# Nanobody designs against a cyanobacterial anti-sigma factor antagonist

Target, an anti-sigma factor antagonist from Cyanobacteriota: MNQNIKIIQLTGILDGTQADQLRNEVSQCLTTGARCVLIDFQDVTFMDSSGLAALITAVRLIHDQGKKLYLCSVNQQVKMLLELTSMDRIFRIFADQEEFLTQAKDEPSS

Starting nanobody, numbered sequentially along the chain: QVQLQESGGGLVQAGGSLRLSCAASGTTFRINEMGWYRQAPGKERELVASIDSRGRTNYADSVKGRFTISRDNAKNTVYLQMNSLKPEDTAVYYCAVEIRRSGPITVLTVYWGQGTQVTVSS

Backbone model:
């Protein structure tokens, strides 16, 4: 049975207007049996506090199902927002998709 | 659901060659990236080679010049030609296939093969 990993590629500005889209996509990933979810910030240029709130909601949805959510490829602005709000301790952040794919499969399912 | 069929592994003497294949089948899908990873006993998994939909390739330094990745988009199949094999190439080789779904948000799904053993004897 193939295990799968879902990678959600966000683009542009992550703000409150994208909150419903992100929540719906995370929920859909969960219903299709994803083991874990990676949110790829490679093409995200800016995130505000409303975007962060949406991301936190997504983490809650994933963790409520006993699954893991990870981030990768955050730019300096996004990193600074996470650090300023102390949310960098909540997220495990990879440099890029390759680092995630070589390392995250070793994460214990417990 | 996407199914991956890996083949081509086995036992080979050092200096020999093997060709791995991985065919993706299932419902209609668009493949974004395909690749091969390997994991030797007691070691971390590593990327061996990858190829994107435009044919751009990436190789681990340890295999450059010896291994060649290619893909046949019509068959949804990725190949790894392994030449000048060394005992340190011994590992389980895993196919990875990345399926793209476009929409308001782009989602990629990464499927893994079950792995095929490659053993290189000295």
């Amino acid at each position: 049975m193939n295990q799968n990993i879902k990678i959600i590629q966000l683009t542009g500005i992550l703000d409150g207007t994208q909150a419903d889209q992100l929540r719906n996509e995370v929920s859909q990933c969960l219903t299709t049996g994803a083991r874990c979810v990676l949110i790829d910030f490679q093409d995200v240029t800016f995130m505000d506090s409303s975007g962060l709130a949406a991301l936190i909601t997504a983490v809650r949805l994933i963790h409520d199902q006993g699954k893991k959510l990870y981030l990768c490829s955050v730019n300096q602005q996004v990193k600074m927002l996470l650090e300023l709000t102390s949310m960098d301790r909540i997220f495990r952040i990879f440099a890029d998709q390759e680092e995630f794919l070589t390392q995250a499969k070793d994460e214990p399912s417990s | 659901q996407v199914q991956l069929q890996e083949s081509g592994g086995g036992l080979v003497q050092a200096g020999g060659s093997l060709r791995l294949s991985c065919a993706a089948s299932g419902t209609t899908f668009r493949i974004n990236e395909m690749g091969w990873y390997r994991q030797a006993p007691g070691k971390e998994r590593e990327l061996v080679a990858s190829i994107d939909s435009r044919g751009r390739t990436n190789y681990a330094d340890s295999v450059k010049g010896r291994f060649t990745i290619s893909r046949d988009n019509a068959k949804n199949t990725v190949y790894l030609q392994m030449n000048s094999l060394k005992p340190e190439d011994t590992a389980v080789y895993y196919c990875a296939v990345e399926i793209r779904r476009s929409g308001p948000i782009t989602v990629l799904t990464v499927y893994w093969g079950q792995g095929t053993q490659v053993t290189v004897s000295s």

All structures here, and all gains, losses and ties in binding, are computed rather than measured.

## 1. P104G/L108K

The binder carrying P104G/L108K is predicted to fall far below the running best, the starting nanobody. In CDR3, L108 pairs backbone to backbone with target I7 and rests against I7 and Q9, while P104 only grazes target Q21. The variant cannot be placed reliably on the target. Lysine may suit the nonpolar I7 poorly, and glycine may loosen the loop, but the effects cannot be separated.

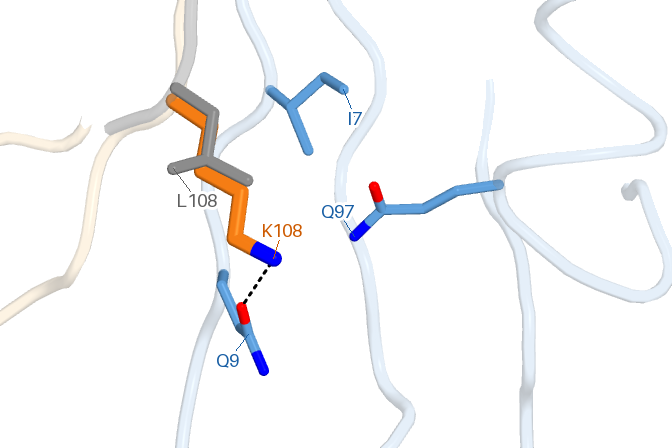
L108K near target I7, Q9 and Q97, with the old side chain gray, the new one orange and target residues blue. Dashes in these pictures mark polar contacts in a single prediction; the text counts only contacts that most of the models share.

## 2. P104T/T106E

The P104T/T106E variant's engagement with the target likely fades sharply. Binder position 104 still just brushes target Q21. E106 keeps the backbone hydrogen bond to target Q9 but loses threonine's packing there. Binder R100 and W112 gain contacts with target Q9 and I5, while binder L47 leaves target E98. Both swaps could weaken the loop's shape, since proline restrains the backbone and threonine favors an extended strand.

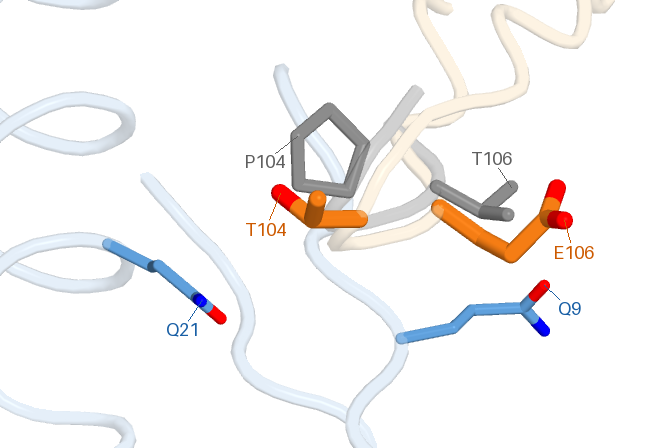
T106E and P104T with target Q9 and Q21.

## 3. V107N

The V107N variant is predicted to lose much of its affinity. Binder V107 lies against E25 on a target helix, between two CDR3 residues that pair with the target's strand. With asparagine, no dependable binding arrangement emerges. Valine is nonpolar and favors strands, so a polar amide plausibly weakens both the packing and the local backbone shape.

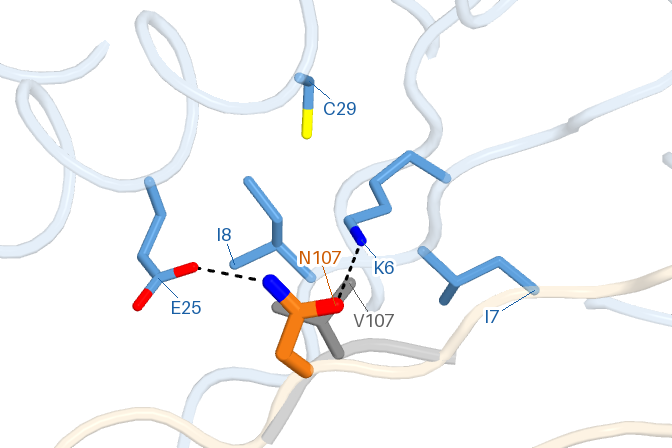
V107N among target K6, I7, I8, E25 and C29.

## 4. T106L

Binding-wise, the T106L design is predicted to be severely impaired. Binder T106 packs against target Q9 and bonds to its backbone, whereas the leucine variant has no convincing placement. This lone swap shows that the position matters, probably because threonine's compact, branched, partly polar side chain suits the site beside a glutamine.

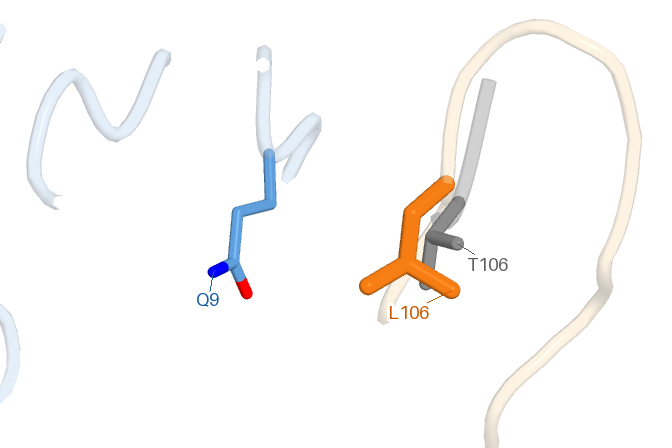
T106L beside target Q9.

## 5. R101Q/T106K/V110L

With R101Q/T106K/V110L, the binder is expected to underperform the running best. Binder R101 forms a salt bridge with target E25 and a hydrogen bond to Q28; glutamine gives up both and merely skims target K6. K106 keeps its contacts with target Q9 and adds a hydrogen bond. L110 stays paired with target I5 and against L101, and adds packing with I5. The lost arginine contacts or replaced threonine may outweigh these gains.

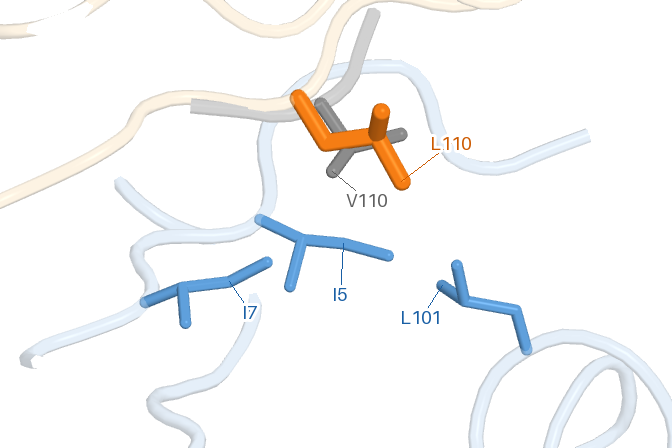
V110L with target I5, I7 and L101.

## 6. R101L/P104D/L108G

Engagement likely drops steeply for R101L/P104D/L108G. The bound arrangement becomes too uncertain to read new contacts. Leucine cannot reproduce binder R101's polar bonds to target E25 and Q28, and glycine has no side chain to cover target I7 and Q9. Aspartate also removes the proline's restraint on CDR3. Any of these could contribute.

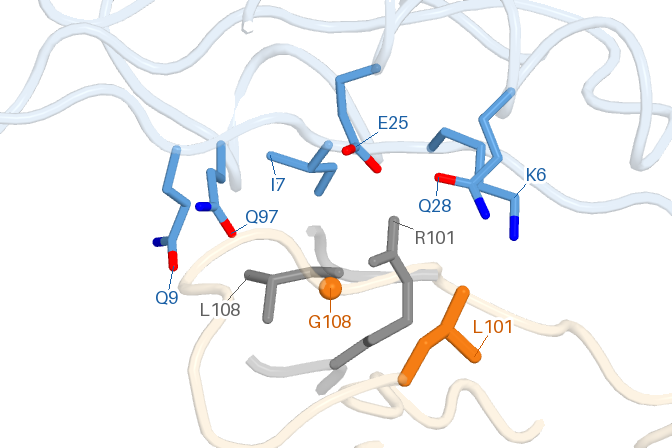
L108G and R101L, laid onto the earlier design's pose, near target I7, Q9, E25 and Q28.

## 7. F29D/N58K/S102D

The F29D/N58K/S102D variant gains predicted affinity and becomes the running best. In CDR2, N58 hardly reaches target E98, but lysine is long and positive and forms a salt bridge with it. Binder positions 29 in CDR1 and 102 in CDR3 make no lasting contact before or after. The new bridge is a plausible cause, though it is not tested alone. Binder R101 loses its bridge to target E25, so that interaction appears dispensable here.

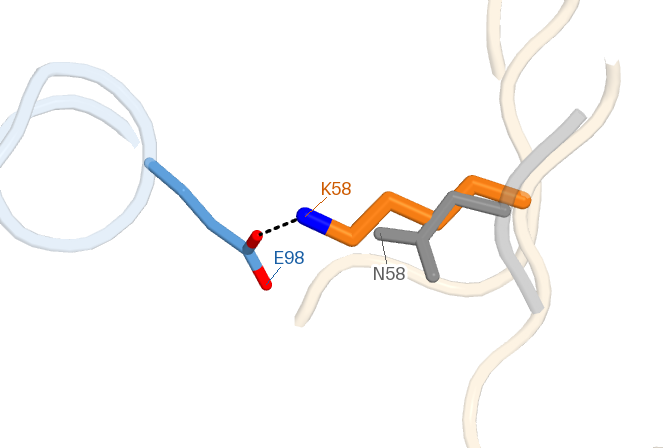
N58K beside target E98.

## 8. T106K/T109V

Modelled binding is impaired for T106K/T109V. Binder K106 keeps the backbone bond to target Q9 but loses the packing. Valine at 109 lacks threonine's hydroxyl and gives up both the hydrogen bond and the packing with target K6, retaining only N4. Binder I105 also leaves target E25. New contacts from binder V107 to target K6 and binder Q114 to target M1 apparently do not compensate.

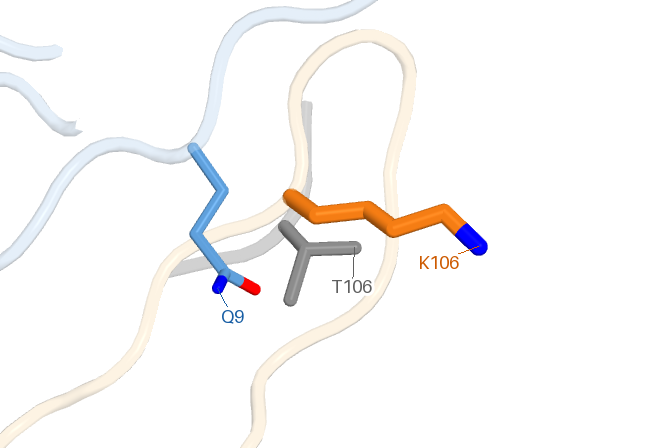
T106K beside target Q9.

## 9. K58N/V110T

The binder carrying K58N/V110T is predicted to trail the running best by a wide margin. No trustworthy complex emerges. Asparagine removes the lysine that bridges to target E98. Threonine puts a hydroxyl where binder V110 pairs with target I5 and touches the nonpolar L101. Since the starting nanobody has a defined interface with N58, the polar swap at 110 is suspect, though not isolated.

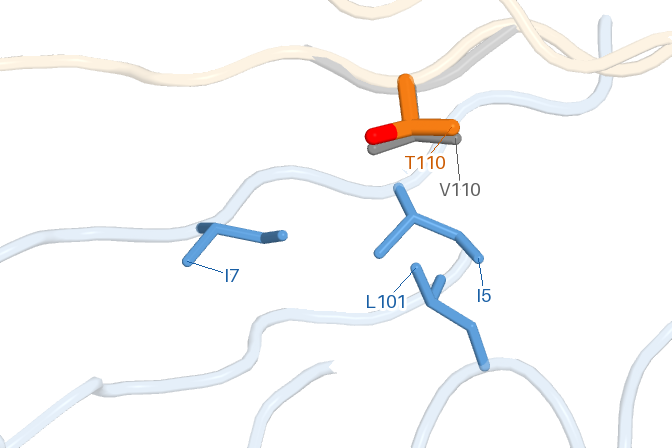
V110T, laid onto the earlier design's pose, with target I5, I7 and L101.

## 10. E33S/E98K

With E33S/E98K, engagement likely intensifies, and this design becomes the running best. The binder's E98, in CDR3, has only a glancing contact with target Q97. Lysine hydrogen-bonds to Q97 and forms a salt bridge with the target's own E98. Binder V107 and V110 gain packing with target K6 and I5. The charge reversal seems well suited to this acidic patch, although the CDR1 swap at 33, which makes no steady contact, may also help.

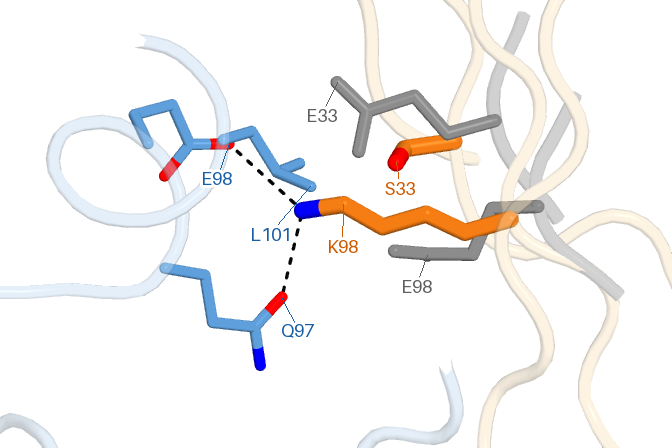
E98K and E33S with target Q97, E98 and L101.

## 11. I105V

The I105V variant is predicted to keep about the same affinity, and the running best retains isoleucine. Binder I105 reaches target L10, Q21 and L22, while the shorter valine reaches only Q21. The extra reach apparently adds little, and a smaller branched, nonpolar side chain serves about as well.

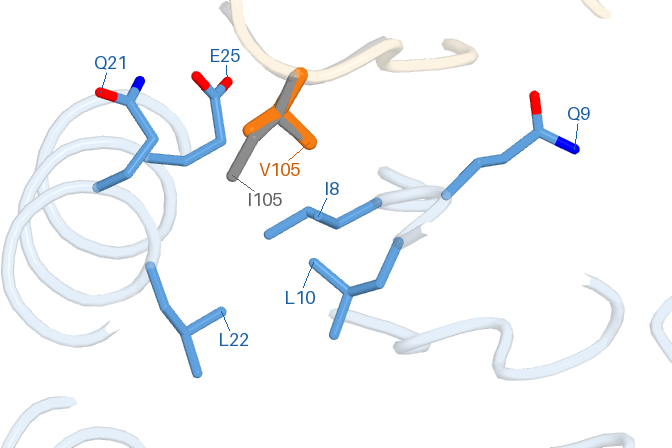
I105V near target L10, Q21, L22 and E25.

## 12. L108V

In predicted binding, the L108V design is impaired. Valine preserves the backbone bond to target I7 but loses leucine's packing against I7 and Q9. A new hydrogen bond from framework Y37 to target E98 does not make up for it. This lone swap suggests that binder position 108 needs enough length to cover the target's strand, beyond simply being nonpolar.

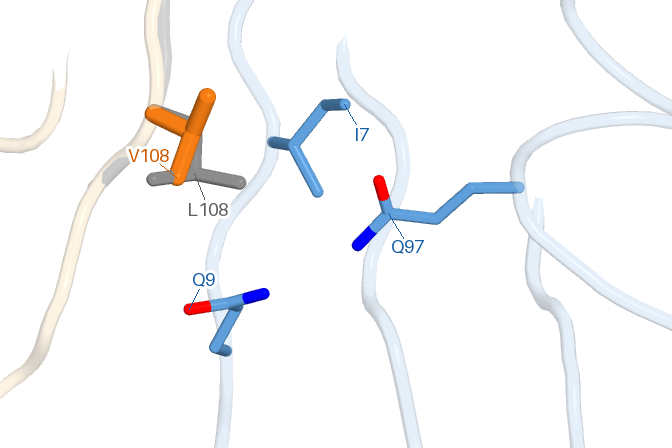
L108V near target I7, Q9 and Q97.

## 13. K98E/T106V/L108V

Carrying K98E/T106V/L108V, the binder is expected to perform far below the running best. Glutamate at binder position 98 loses the bonds to target Q97 and E98, and V108 again loses its packing. V106 keeps threonine's contacts with target Q9. Binder V107 and V110 lose their packing with target K6 and I5. The drop exceeds that of L108V alone, implicating the restored negative charge, the missing hydroxyl at 106, or both.

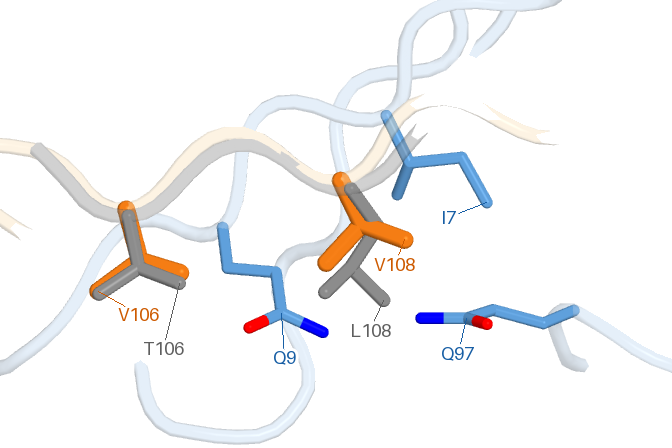
L108V and T106V with target I7, Q9 and Q97.

## 14. I105Q/V107W

The I105Q/V107W variant's hold on the target likely weakens. Binder Q105 trades packing with target L10, Q21 and L22 for a hydrogen bond to Q28. W107 keeps target K6, leaves E25 and spreads across I8, Q28, C29 and T32. Binder K98 and R100 gain contacts, but T106 loses its backbone bond and packing with target Q9, bonding to E25 instead. The bulky ring or the polar glutamine may displace this end of the paired strand.

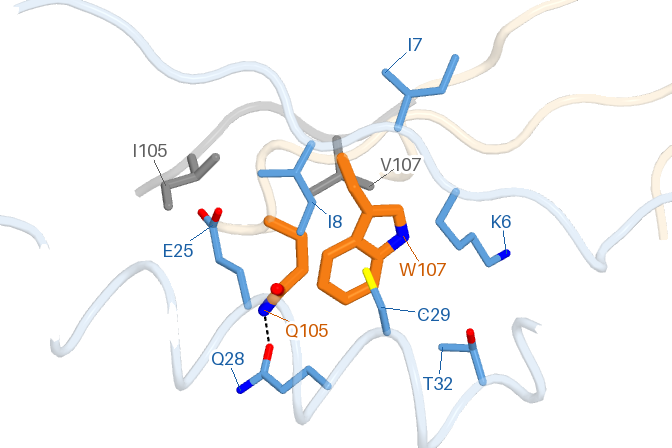
V107W and I105Q near target K6, I8, E25, Q28, C29 and T32.

## 15. V110A/Y111R

The V110A/Y111R variant loses affinity in the prediction. Alanine keeps the backbone bond to target I5 but no longer packs against I5, I7 and L101. Arginine hydrogen-bonds to target N4, where binder Y111 has no steady contact in the running best. Framework Y37 and W112 gain contacts with target E98 and I5. Underfilling the nonpolar patch at binder position 110 probably costs more than these additions return.

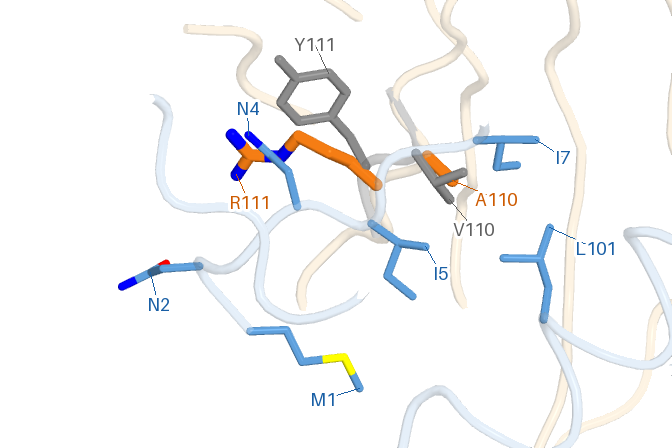
V110A and Y111R near target N4, I5, I7 and L101.

## 16. N32D

Binding-wise, N32D is predicted to be an improvement, and it becomes the running best. This CDR1 position makes no persistent contact with the target as either asparagine or aspartate. The swap adds a negative charge with little change in size, but the contacts do not explain the gain.

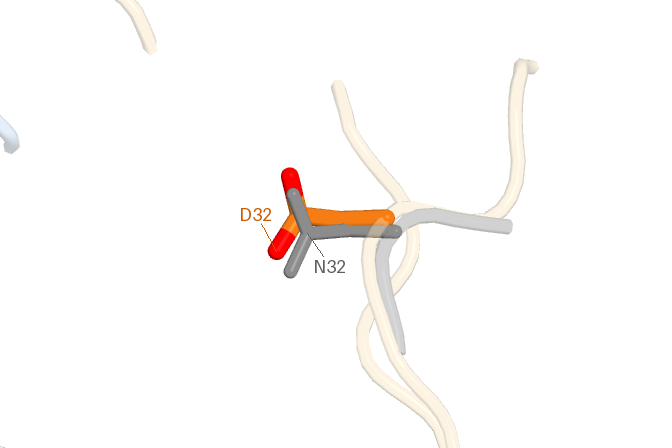
N32D, with no target residue close enough to be drawn.

## 17. R100Y/P104L

The binder with R100Y/P104L is predicted to lag far behind the running best. Binder R100 and P104 only lightly touch target Q9 and Q21, and neither replacement makes a stable contact. Framework R45 shifts from target T102 to K105. These small changes hardly account for so large a loss; altered CDR3 shape is one possibility.

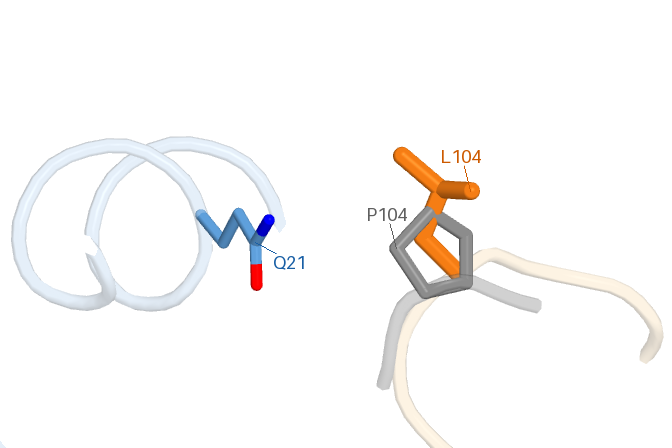
P104L near target Q21.

## 18. T109S

The T109S variant's engagement likely remains steady, and the running best keeps threonine. Serine retains the hydrogen bond and packing with target K6 but loses contact with Q3, while framework R45 leaves target T102. Together with design 8, this suggests that the hydroxyl at binder position 109 matters more than the methyl group.

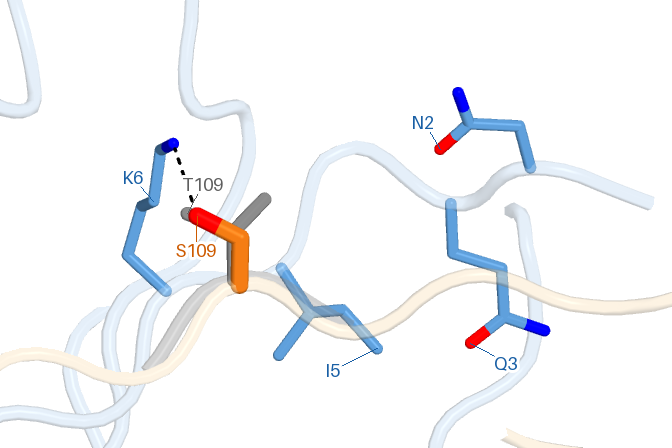
T109S near target N2, Q3, I5 and K6.

## The resulting binder

The best design overall is design 16: QVQLQESGGGLVQAGGSLRLSCAASGTTDRIDSMGWYRQAPGKERELVASIDSRGRTKYADSVKGRFTISRDNAKNTVYLQMNSLKPEDTAVYYCAVKIRRDGPITVLTVYWGQGTQVTVSS

It carries F29D/N32D/E33S/N58K/E98K/S102D and is predicted to bind far better than the starting nanobody, with a confidently modelled interface. In this complex, binder R101 again bridges to target E25, and binder K98 keeps its hydrogen bond to target Q97 but not its salt bridge.

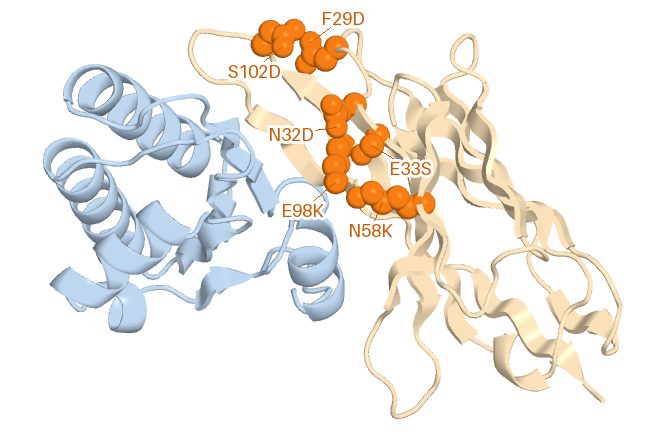
The whole final complex, with the target pale blue, the binder pale orange and side chains that differ from the start as orange spheres.

## What this target wants

The predictions favor a CDR3 that runs along the target's strand, with binder positions 106, 108 and 110 bonded to the backbones of target Q9, I7 and I5. Side chains matter alongside that pairing. The preferred set is threonine at 106, a compact nonpolar residue at 107, leucine at 108 and a nonpolar residue that fills the site at 110, as valine does. Isoleucine or valine serves at 105, and threonine or serine at 109.

On the target's helix bearing Q97 and E98, the predictions favor lysines at binder positions 58 and 98, though both arrive alongside other swaps. Framework Y37, R45, L47 and W112 cover target E98, L101 and T102, and R45 also bridges to target D106; none of these is varied. Aspartate at binder position 32 helps for reasons the contacts leave open.

The clearest things to avoid in the binder are leucine at 106, asparagine at 107 and valine at 108, each predicted to weaken binding on its own. Combined swaps also argue, less firmly, against replacing P104 or R101, enlarging V107, and making V110 smaller or polar. Extra contacts elsewhere do not rescue designs that lose their fit along the target's strand.